# Side-chain swaps in a minibinder against a YtkA-like protein

The target is a YtkA-like domain-containing protein from Truepera radiovictrix, possibly a single domain of it: MLLLCAPLSACRPPEAASGAGSVQNPPGVRVSLELPNPPAVGPAEVLVYVLDGSEGVSEAQVTVTGNMTHAGMEPVIAEAQELEPGLYSVPDFDLNMAGDWLLTAEVTLPDGARASADRPISVPGG

The starting design is a minibinder of 70 residues: QPLPDFSDPEAFRALIEAFEAEVERTGSPEFAFRYRLAKKREDTGPTEQQQRYLNIGYQAALADLRAAAQ

Structure prediction before any mutation:
Amino acid sequence: MLLLCAPLSACRPPEAASGAGSVQNPPGVRVSLELPNPPAVGPAEVLVYVLDGSEGVSEAQVTVTGNMTHAGMEPVIAEAQELEPGLYSVPDFDLNMAGDWLLTAEVTLPDGARASADRPISVPGG
Amino acid sequence: QPLPDFSDPEAFRALIEAFEAEVERTGSPEFAFRYRLAKKREDTGPTEQQQRYLNIGYQAALADLRAAAQ
């Protein structure tokens, strides 16, 4: 009986902790989110940077999702528009409640690869 | 502290110099990208929208430079 191929050990990484995104960005690709104005209830500009090294990535598909840390809230979802190579914007992201939010940018690069980033923010009840 | 008015050419030049200094000091790819965004507007000055996103980087650069000086 010939020695069979070694059985494949399906090593899966441990599931990420609650609230942590999987870091699966392609090497050298960085995504980040920024708000140019302090967050307040209402429309907020959200910027998303998509870089490969120091070069801005053009023609990416960028979606921003906002989830509140309270259970049961519907996520707020918007598509960002490219302002410049590597810089994307949602000019009026709907921060519709005061509280702690997690903003997530999900990016599909022109070659189909995926990248993402999270940013926690606090929206004051004011 | 009032936000700088980057329609003033001297204030905008200071922003560009801060980004350049951070690139030279750290080799940061993020500051290299911000430097190039700012340089594109060197002759025309930034629009109001551009000032908002450039100012985020400027404040980060100033904070880094202050921390490095201490």

None of these binders has been made or assayed, so all structures and binding effects are predictions.

## The site

The target presents strands and loops that mix hydrophobic surface with exposed charge. Its Tyr49, Leu51, Gly56 and Gly86 form a patch covered by Phe33, on the binder's second helix. From the same helix, binder Glu30 pairs with target Arg30, binder Arg34 with target Glu34, and binder Arg36 with target Glu55. Binder Leu37, Lys40 and Arg41 gather around target Glu84.

On the binder's third helix, Tyr53 also reaches target Glu84, Arg52 pairs with target Glu45, and Ile56 rests against target Glu34 and Pro36.

Every swap is in the binder. Each variant is built from and compared with the template, meaning the best design up to that point.

## Phe33Tyr

Phe33Tyr is predicted to improve binding. The ring still covers target Tyr49, Leu51, Gly56 and Gly86, and the added hydroxyl hydrogen-bonds to the backbone of target Pro85. The gain probably comes from adding a polar anchor without giving up packing. This variant becomes the template.

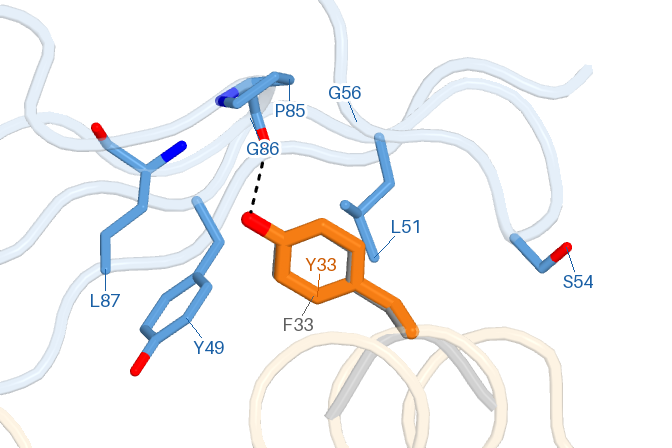
Phe33Tyr, with the old side chain in gray, the new one in orange, and target residues including Tyr49, Leu51 and Pro85 in blue. Each close-up shows one of several predicted models, with close polar atoms joined by dashes; the discussion ignores those that don't recur across predictions.

## Tyr33Phe + Ala60Gln

The Tyr33Phe + Ala60Gln variant ranks lower. Binder Gln60, on the third helix, finds a hydrogen bond to target Glu34 where alanine had no lasting contact, but Phe33 cannot bond to the backbone of target Pro85. The new bond apparently does not make up for the lost one.

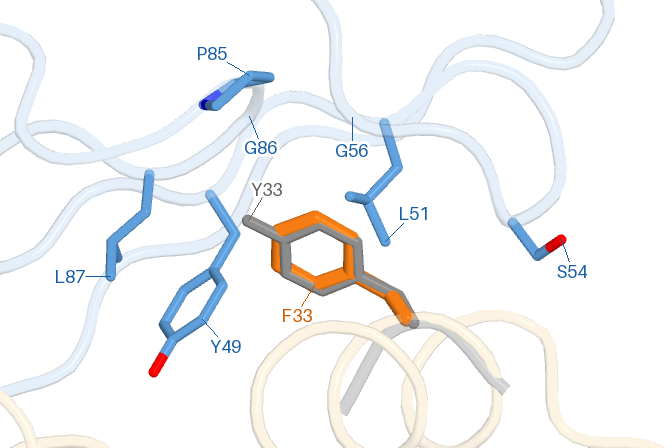
Tyr33Phe beside target Tyr49, Leu51, Pro85 and Gly86.

## Arg34Lys + Lys40Ile

Arg34Lys + Lys40Ile is expected to reduce affinity sharply, and the binder can no longer be placed reliably. In the template, Arg34 engages both target Glu34 and Tyr49, while Lys40 pairs with target Glu84. Lysine may be unable to imitate arginine's broad hydrogen-bonding group, and isoleucine has no charge, so either swap could be responsible.

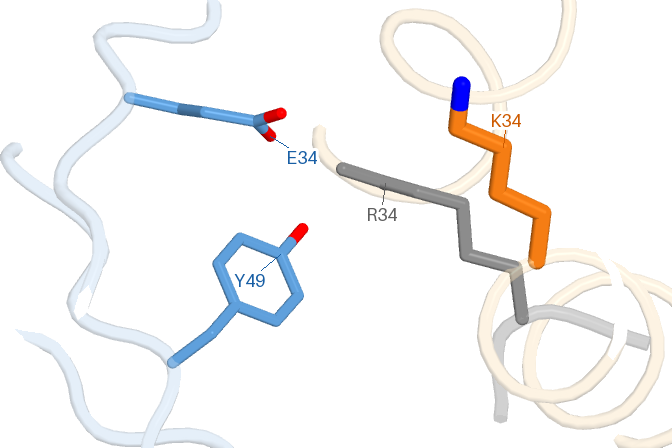
Arg34Lys laid onto the template's pose, near target Glu34 and Tyr49.

## Arg36Lys + Ile56Met

Together, Arg36Lys + Ile56Met are expected to enhance affinity. Binder Lys36 keeps arginine's hydrogen bonds to the side chain and backbone of target Ser54, along with the salt bridge to target Glu55. The longer, more flexible Met56 touches target Leu35 as well as Glu34 and Pro36. This variant cannot divide the credit, and both swaps are carried forward.

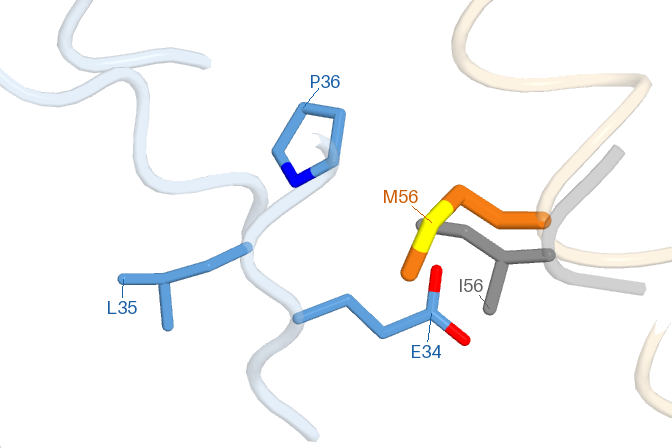
Ile56Met against target Glu34, Leu35 and Pro36.

## Tyr33Phe + Met56Ile

With Tyr33Phe + Met56Ile, the design ranks far lower. Binder position 33 loses its bond to the backbone of target Pro85, and Ile56 withdraws from target Glu34 and Leu35, touching only Pro36. Loosening both helices at once may explain the size of the drop.

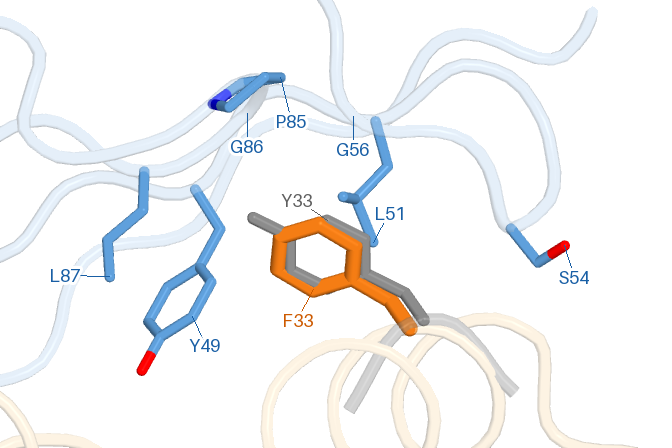
Tyr33Phe among target Tyr49, Leu51, Ser54 and Pro85.

## Lys40Ser

Lys40Ser is predicted to impair binding. Short, neutral serine gives up the salt bridge to target Glu84, and the neighboring bridge from binder Arg41 disappears too. Binder Gln50 gains a hydrogen bond to that glutamate, but a neutral donor seems a poor substitute for a positive partner.

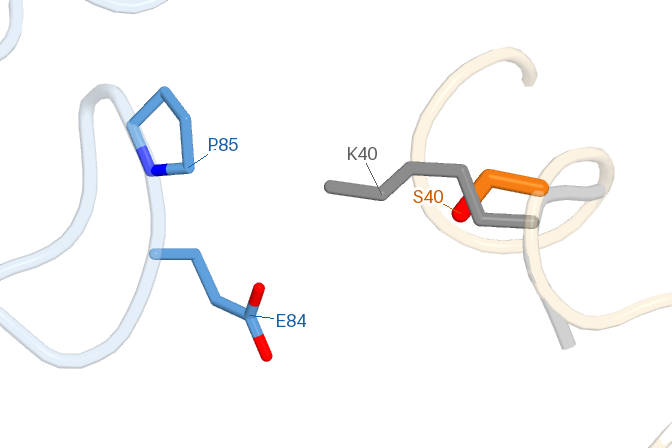
Lys40Ser near target Glu84 and Pro85.

## Arg34Tyr + Arg41Lys

Arg34Tyr + Arg41Lys ranks far below the template. Binder Tyr34 leans on target Tyr49, but loses the hydrogen bond to it and the salt bridge to target Glu34. Binder Lys41 still pairs with target Glu84, although Lys40 no longer does, and Met56 slips off target Leu35. Removing Arg34 is the more drastic chemical change and the likelier cause.

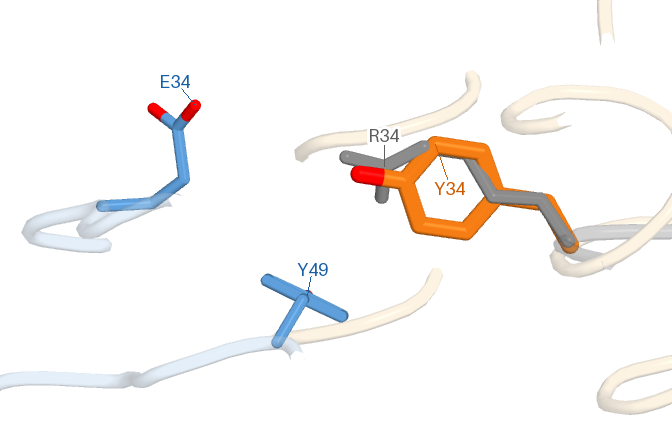
Arg34Tyr facing target Glu34 and Tyr49.

## Tyr53Asn

The single swap Tyr53Asn is expected to reduce affinity greatly, and yields no dependable model of the complex. Binder Tyr53 hydrogen-bonds to target Glu84 while lying against it and target Leu87. Asparagine can also donate hydrogen bonds, but probably lacks the reach and surface for this double role.

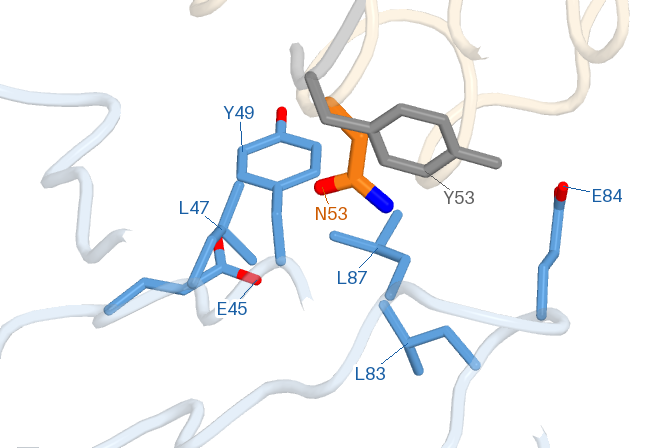
Tyr53Asn with target Leu47, Leu83, Glu84 and Leu87.

## Tyr33Phe

On its own, Tyr33Phe is predicted to impair binding. The ring stays on its patch but loses the bond to target Pro85 and the contact with target Ser54, which isolates the value of the hydroxyl. The penalty is smaller than that of Tyr33Phe + Met56Ile on the same template, suggesting that methionine also outperforms isoleucine at binder position 56.

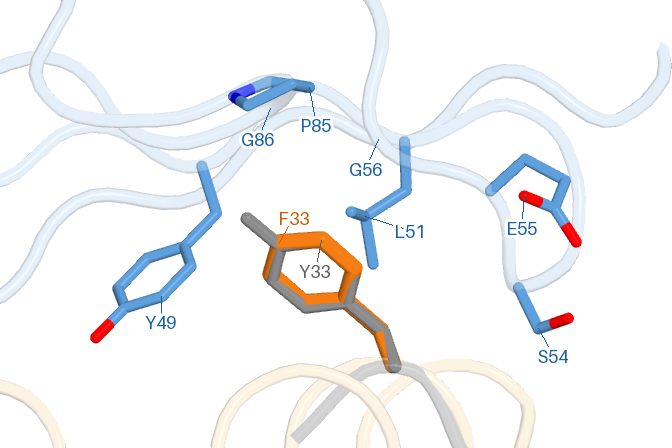
Tyr33Phe next to target Tyr49, Ser54, Gly56 and Pro85.

## Met56Leu

Met56Leu leaves predicted affinity about unchanged. Leucine keeps the contacts with target Glu34 and Pro36 but misses Leu35, so that contact appears dispensable. Methionine and leucine both lack isoleucine's branch next to the backbone, which may help them fit here. The template keeps Met56.

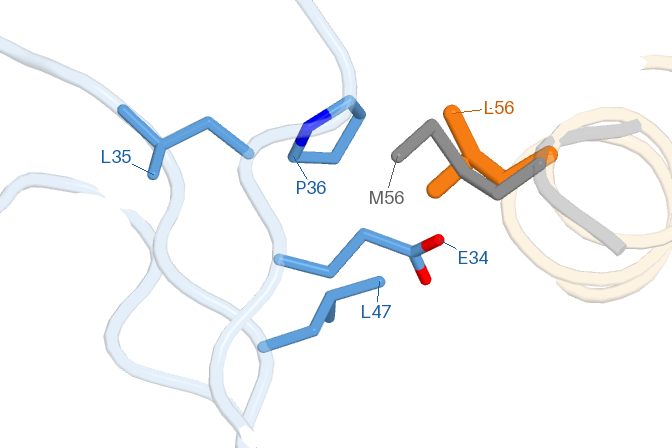
Met56Leu beside target Glu34, Leu35, Pro36 and Leu47.

## Lys40Asn + Arg52Tyr

Lys40Asn + Arg52Tyr is predicted to impair binding severely, leaving the binder's placement uncertain. The swaps remove the charges that paired with target Glu84 and Glu45, respectively. Neutral replacements plausibly suit this acidic surface less well, though their separate costs are unknown.

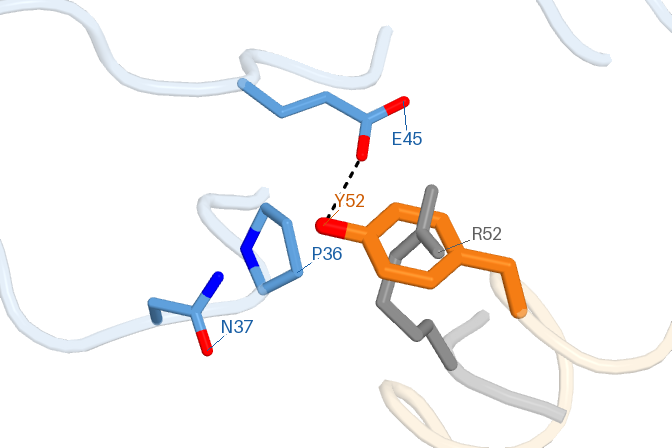
Arg52Tyr near target Pro36, Asn37 and Glu45.

## Leu3Pro + Arg41Leu

The Leu3Pro + Arg41Leu variant ranks higher. Binder position 3 lies in a loop and has no persistent target contact as either residue. Leu41 only grazes target Glu84, where arginine made a salt bridge, but binder Lys40 still supplies a charge. Elsewhere, binder Gln50 gains a hydrogen bond to that glutamate, and binder Glu30 settles against target Leu51. These contacts do not clearly explain the gain. Both swaps enter the template.

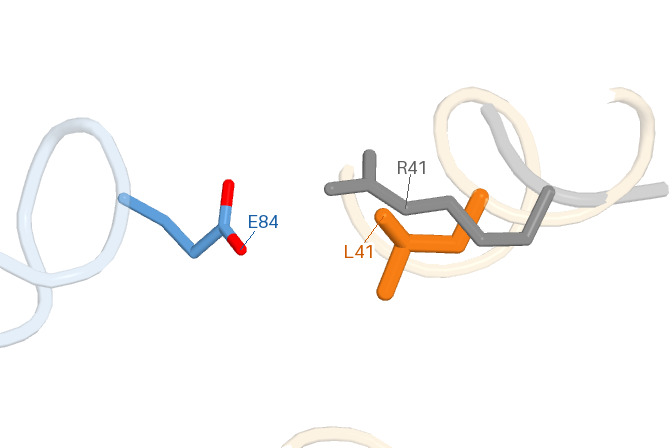
Arg41Leu beside target Glu84.

## Arg34Phe + Met56Arg

Arg34Phe + Met56Arg is expected to reduce affinity steeply, and no trustworthy bound arrangement emerges. Phenylalanine cannot make the polar bonds of binder Arg34 to target Glu34 and Tyr49, while Arg56 puts a charge where methionine lay against target Leu35 and Pro36. An arginine on the third helix does not appear to replace the one lost from the second.

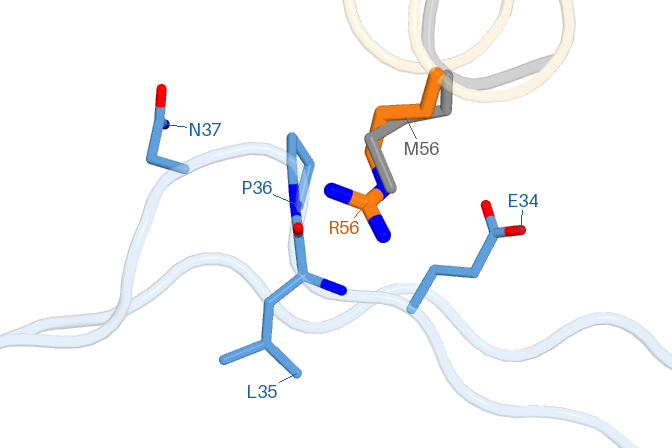
Met56Arg laid onto the template's pose, by target Glu34, Leu35, Pro36 and Asn37.

## Lys36Val

Lys36Val ranks far lower, with the binding geometry left in doubt. Lysine and arginine at this binder position both hydrogen-bond to target Ser54 and pair with target Glu55. Valine's short, nonpolar side chain can do neither and is less favorable in a helix, so the hold on this target loop is probably lost.

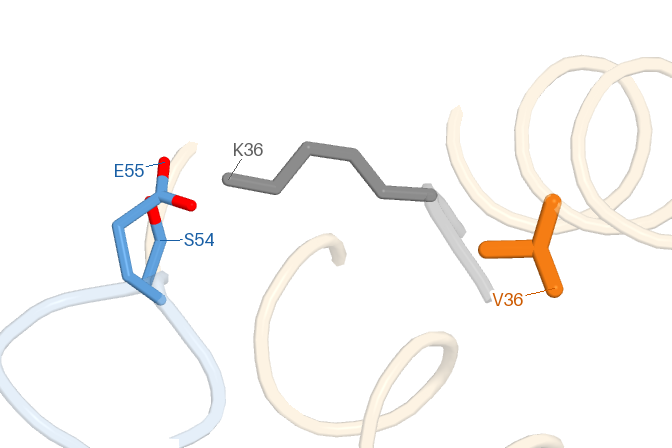
Lys36Val laid onto the template's pose, near target Ser54 and Glu55.

## Lys40Trp

Lys40Trp is predicted to impair binding heavily. The binder adopts a different pose, in which Trp40 lies against target Arg30 and Ser32 and the salt bridge from this position to target Glu84 is gone. The bulky, neutral ring seems poorly suited to the original arrangement, and its new contacts do not compensate.

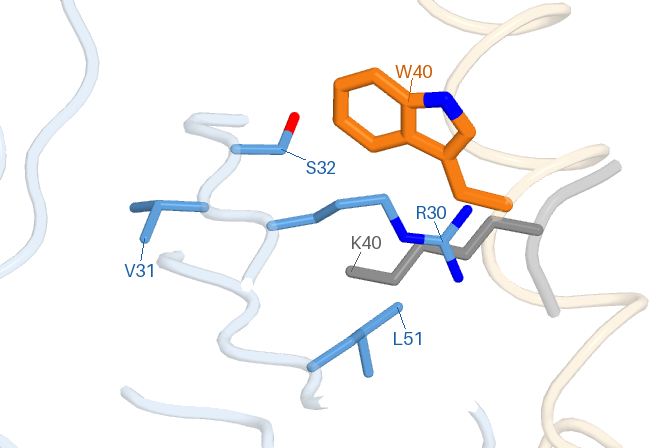
Lys40Trp with the old binder laid onto the new pose, near target Arg30, Val31, Ser32 and Leu51.

## Glu30Asp + Leu41Lys

Glu30Asp + Leu41Lys is expected to enhance affinity. The shorter Asp30 keeps the salt bridge to target Arg30 but leaves target Leu51. Binder Lys41 forms a bridge to target Glu84 as binder Lys40 loses its own. One charge pair thus replaces another, and any advantage may lie in better geometry at either site. Both swaps are carried forward, with neither tested alone.

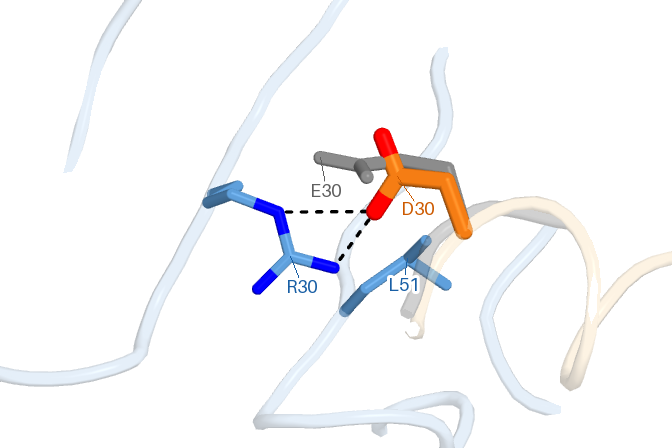
Glu30Asp beside target Arg30 and Leu51.

## Tyr33Leu + Leu37Ile

The Tyr33Leu + Leu37Ile variant ranks far lower and has no well-defined position on the target. Leu33 lacks both the flat ring that covered target Tyr49 and Leu51 and the hydroxyl that reached target Pro85. That loss looks the more serious, but altered branching at binder position 37, beside target Glu84, may contribute.

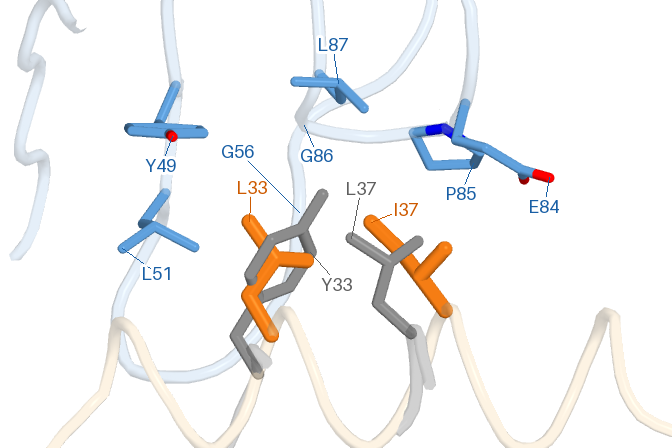
Tyr33Leu + Leu37Ile with target Tyr49, Leu51, Glu84 and Pro85.

## Tyr33Trp + Arg52Gly

Tyr33Trp + Arg52Gly is predicted to impair binding greatly, and the complex cannot be modelled with confidence. Tryptophan may be too large for the space that binder Tyr33 fills. Glycine removes the side chain that met target Glu45 and Pro36, and may also loosen the binder's third helix. The two effects cannot be separated.

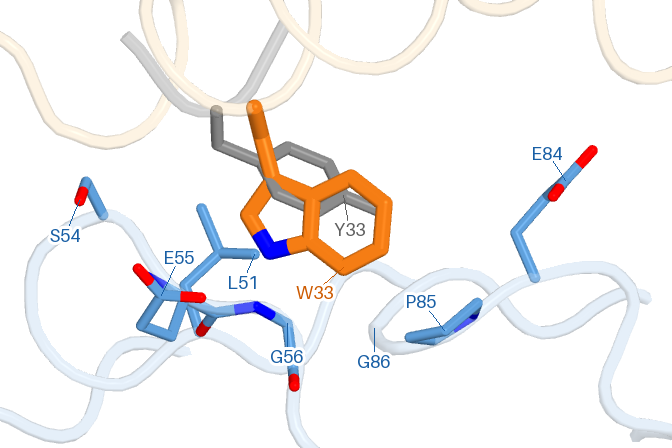
Tyr33Trp laid onto the template's pose, among target Leu51, Ser54, Gly56 and Pro85.

## Leu37Gln

Leu37Gln ranks about level with the template. Leucine rests against target Glu84, whereas glutamine hydrogen-bonds to it, apparently an even trade. The template keeps Leu37.

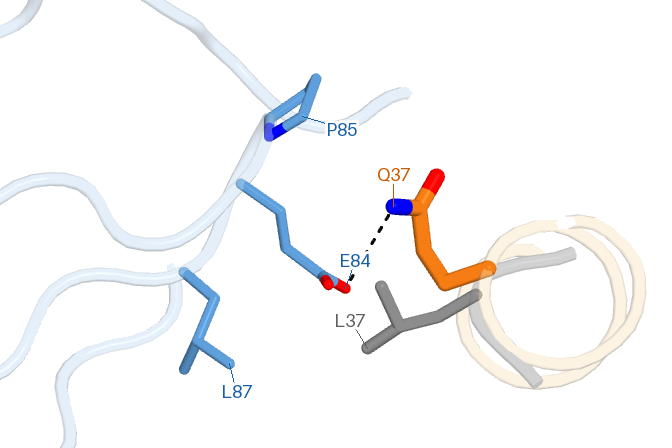
Leu37Gln near target Glu84, Pro85 and Leu87.

## The resulting design

The best design overall is the template produced by Glu30Asp + Leu41Lys: QPPPDFSDPEAFRALIEAFEAEVERTGSPDFAYRYKLAKKKEDTGPTEQQQRYLNMGYQAALADLRAAAQ

It differs from the start by Leu3Pro + Glu30Asp + Phe33Tyr + Arg36Lys + Arg41Lys + Ile56Met. It ranks far higher than the starting design, and its interface is predicted with confidence.

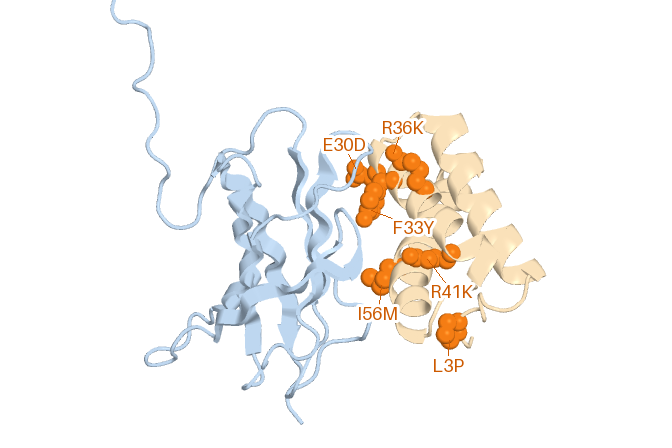
The whole final complex, with the target in pale blue, the binder in pale orange, and side chains that differ from the start as orange spheres.

## What this target wants from a binder

The predictions favor two binder tyrosines that combine packing with hydrogen bonding. Tyr33 covers the target's Tyr49 and Leu51 patch and bonds to the Pro85 backbone, while Tyr53 meets target Glu84 and Leu87. At binder position 56, methionine or leucine suits the surface by target Pro36, and isoleucine appears less suitable.

Around these, the predictions favor complementary charges: binder Arg34 for target Glu34, lysine or arginine at 36 for target Ser54 and Glu55, and an acid at 30 for target Arg30. Target Glu84 seems to need a positive partner, which can come from binder position 40 or 41. Binder Arg52 suits target Glu45, although the evidence for it and for Arg34 comes only from paired swaps. Binder position 37 accepts leucine or glutamine.

The changes to avoid, by these predictions, are removing the hydroxyl or ring at binder position 33, shrinking Tyr53, and putting small neutral or bulky aromatic side chains in place of the positive ones at 34, 36, 40 and 52.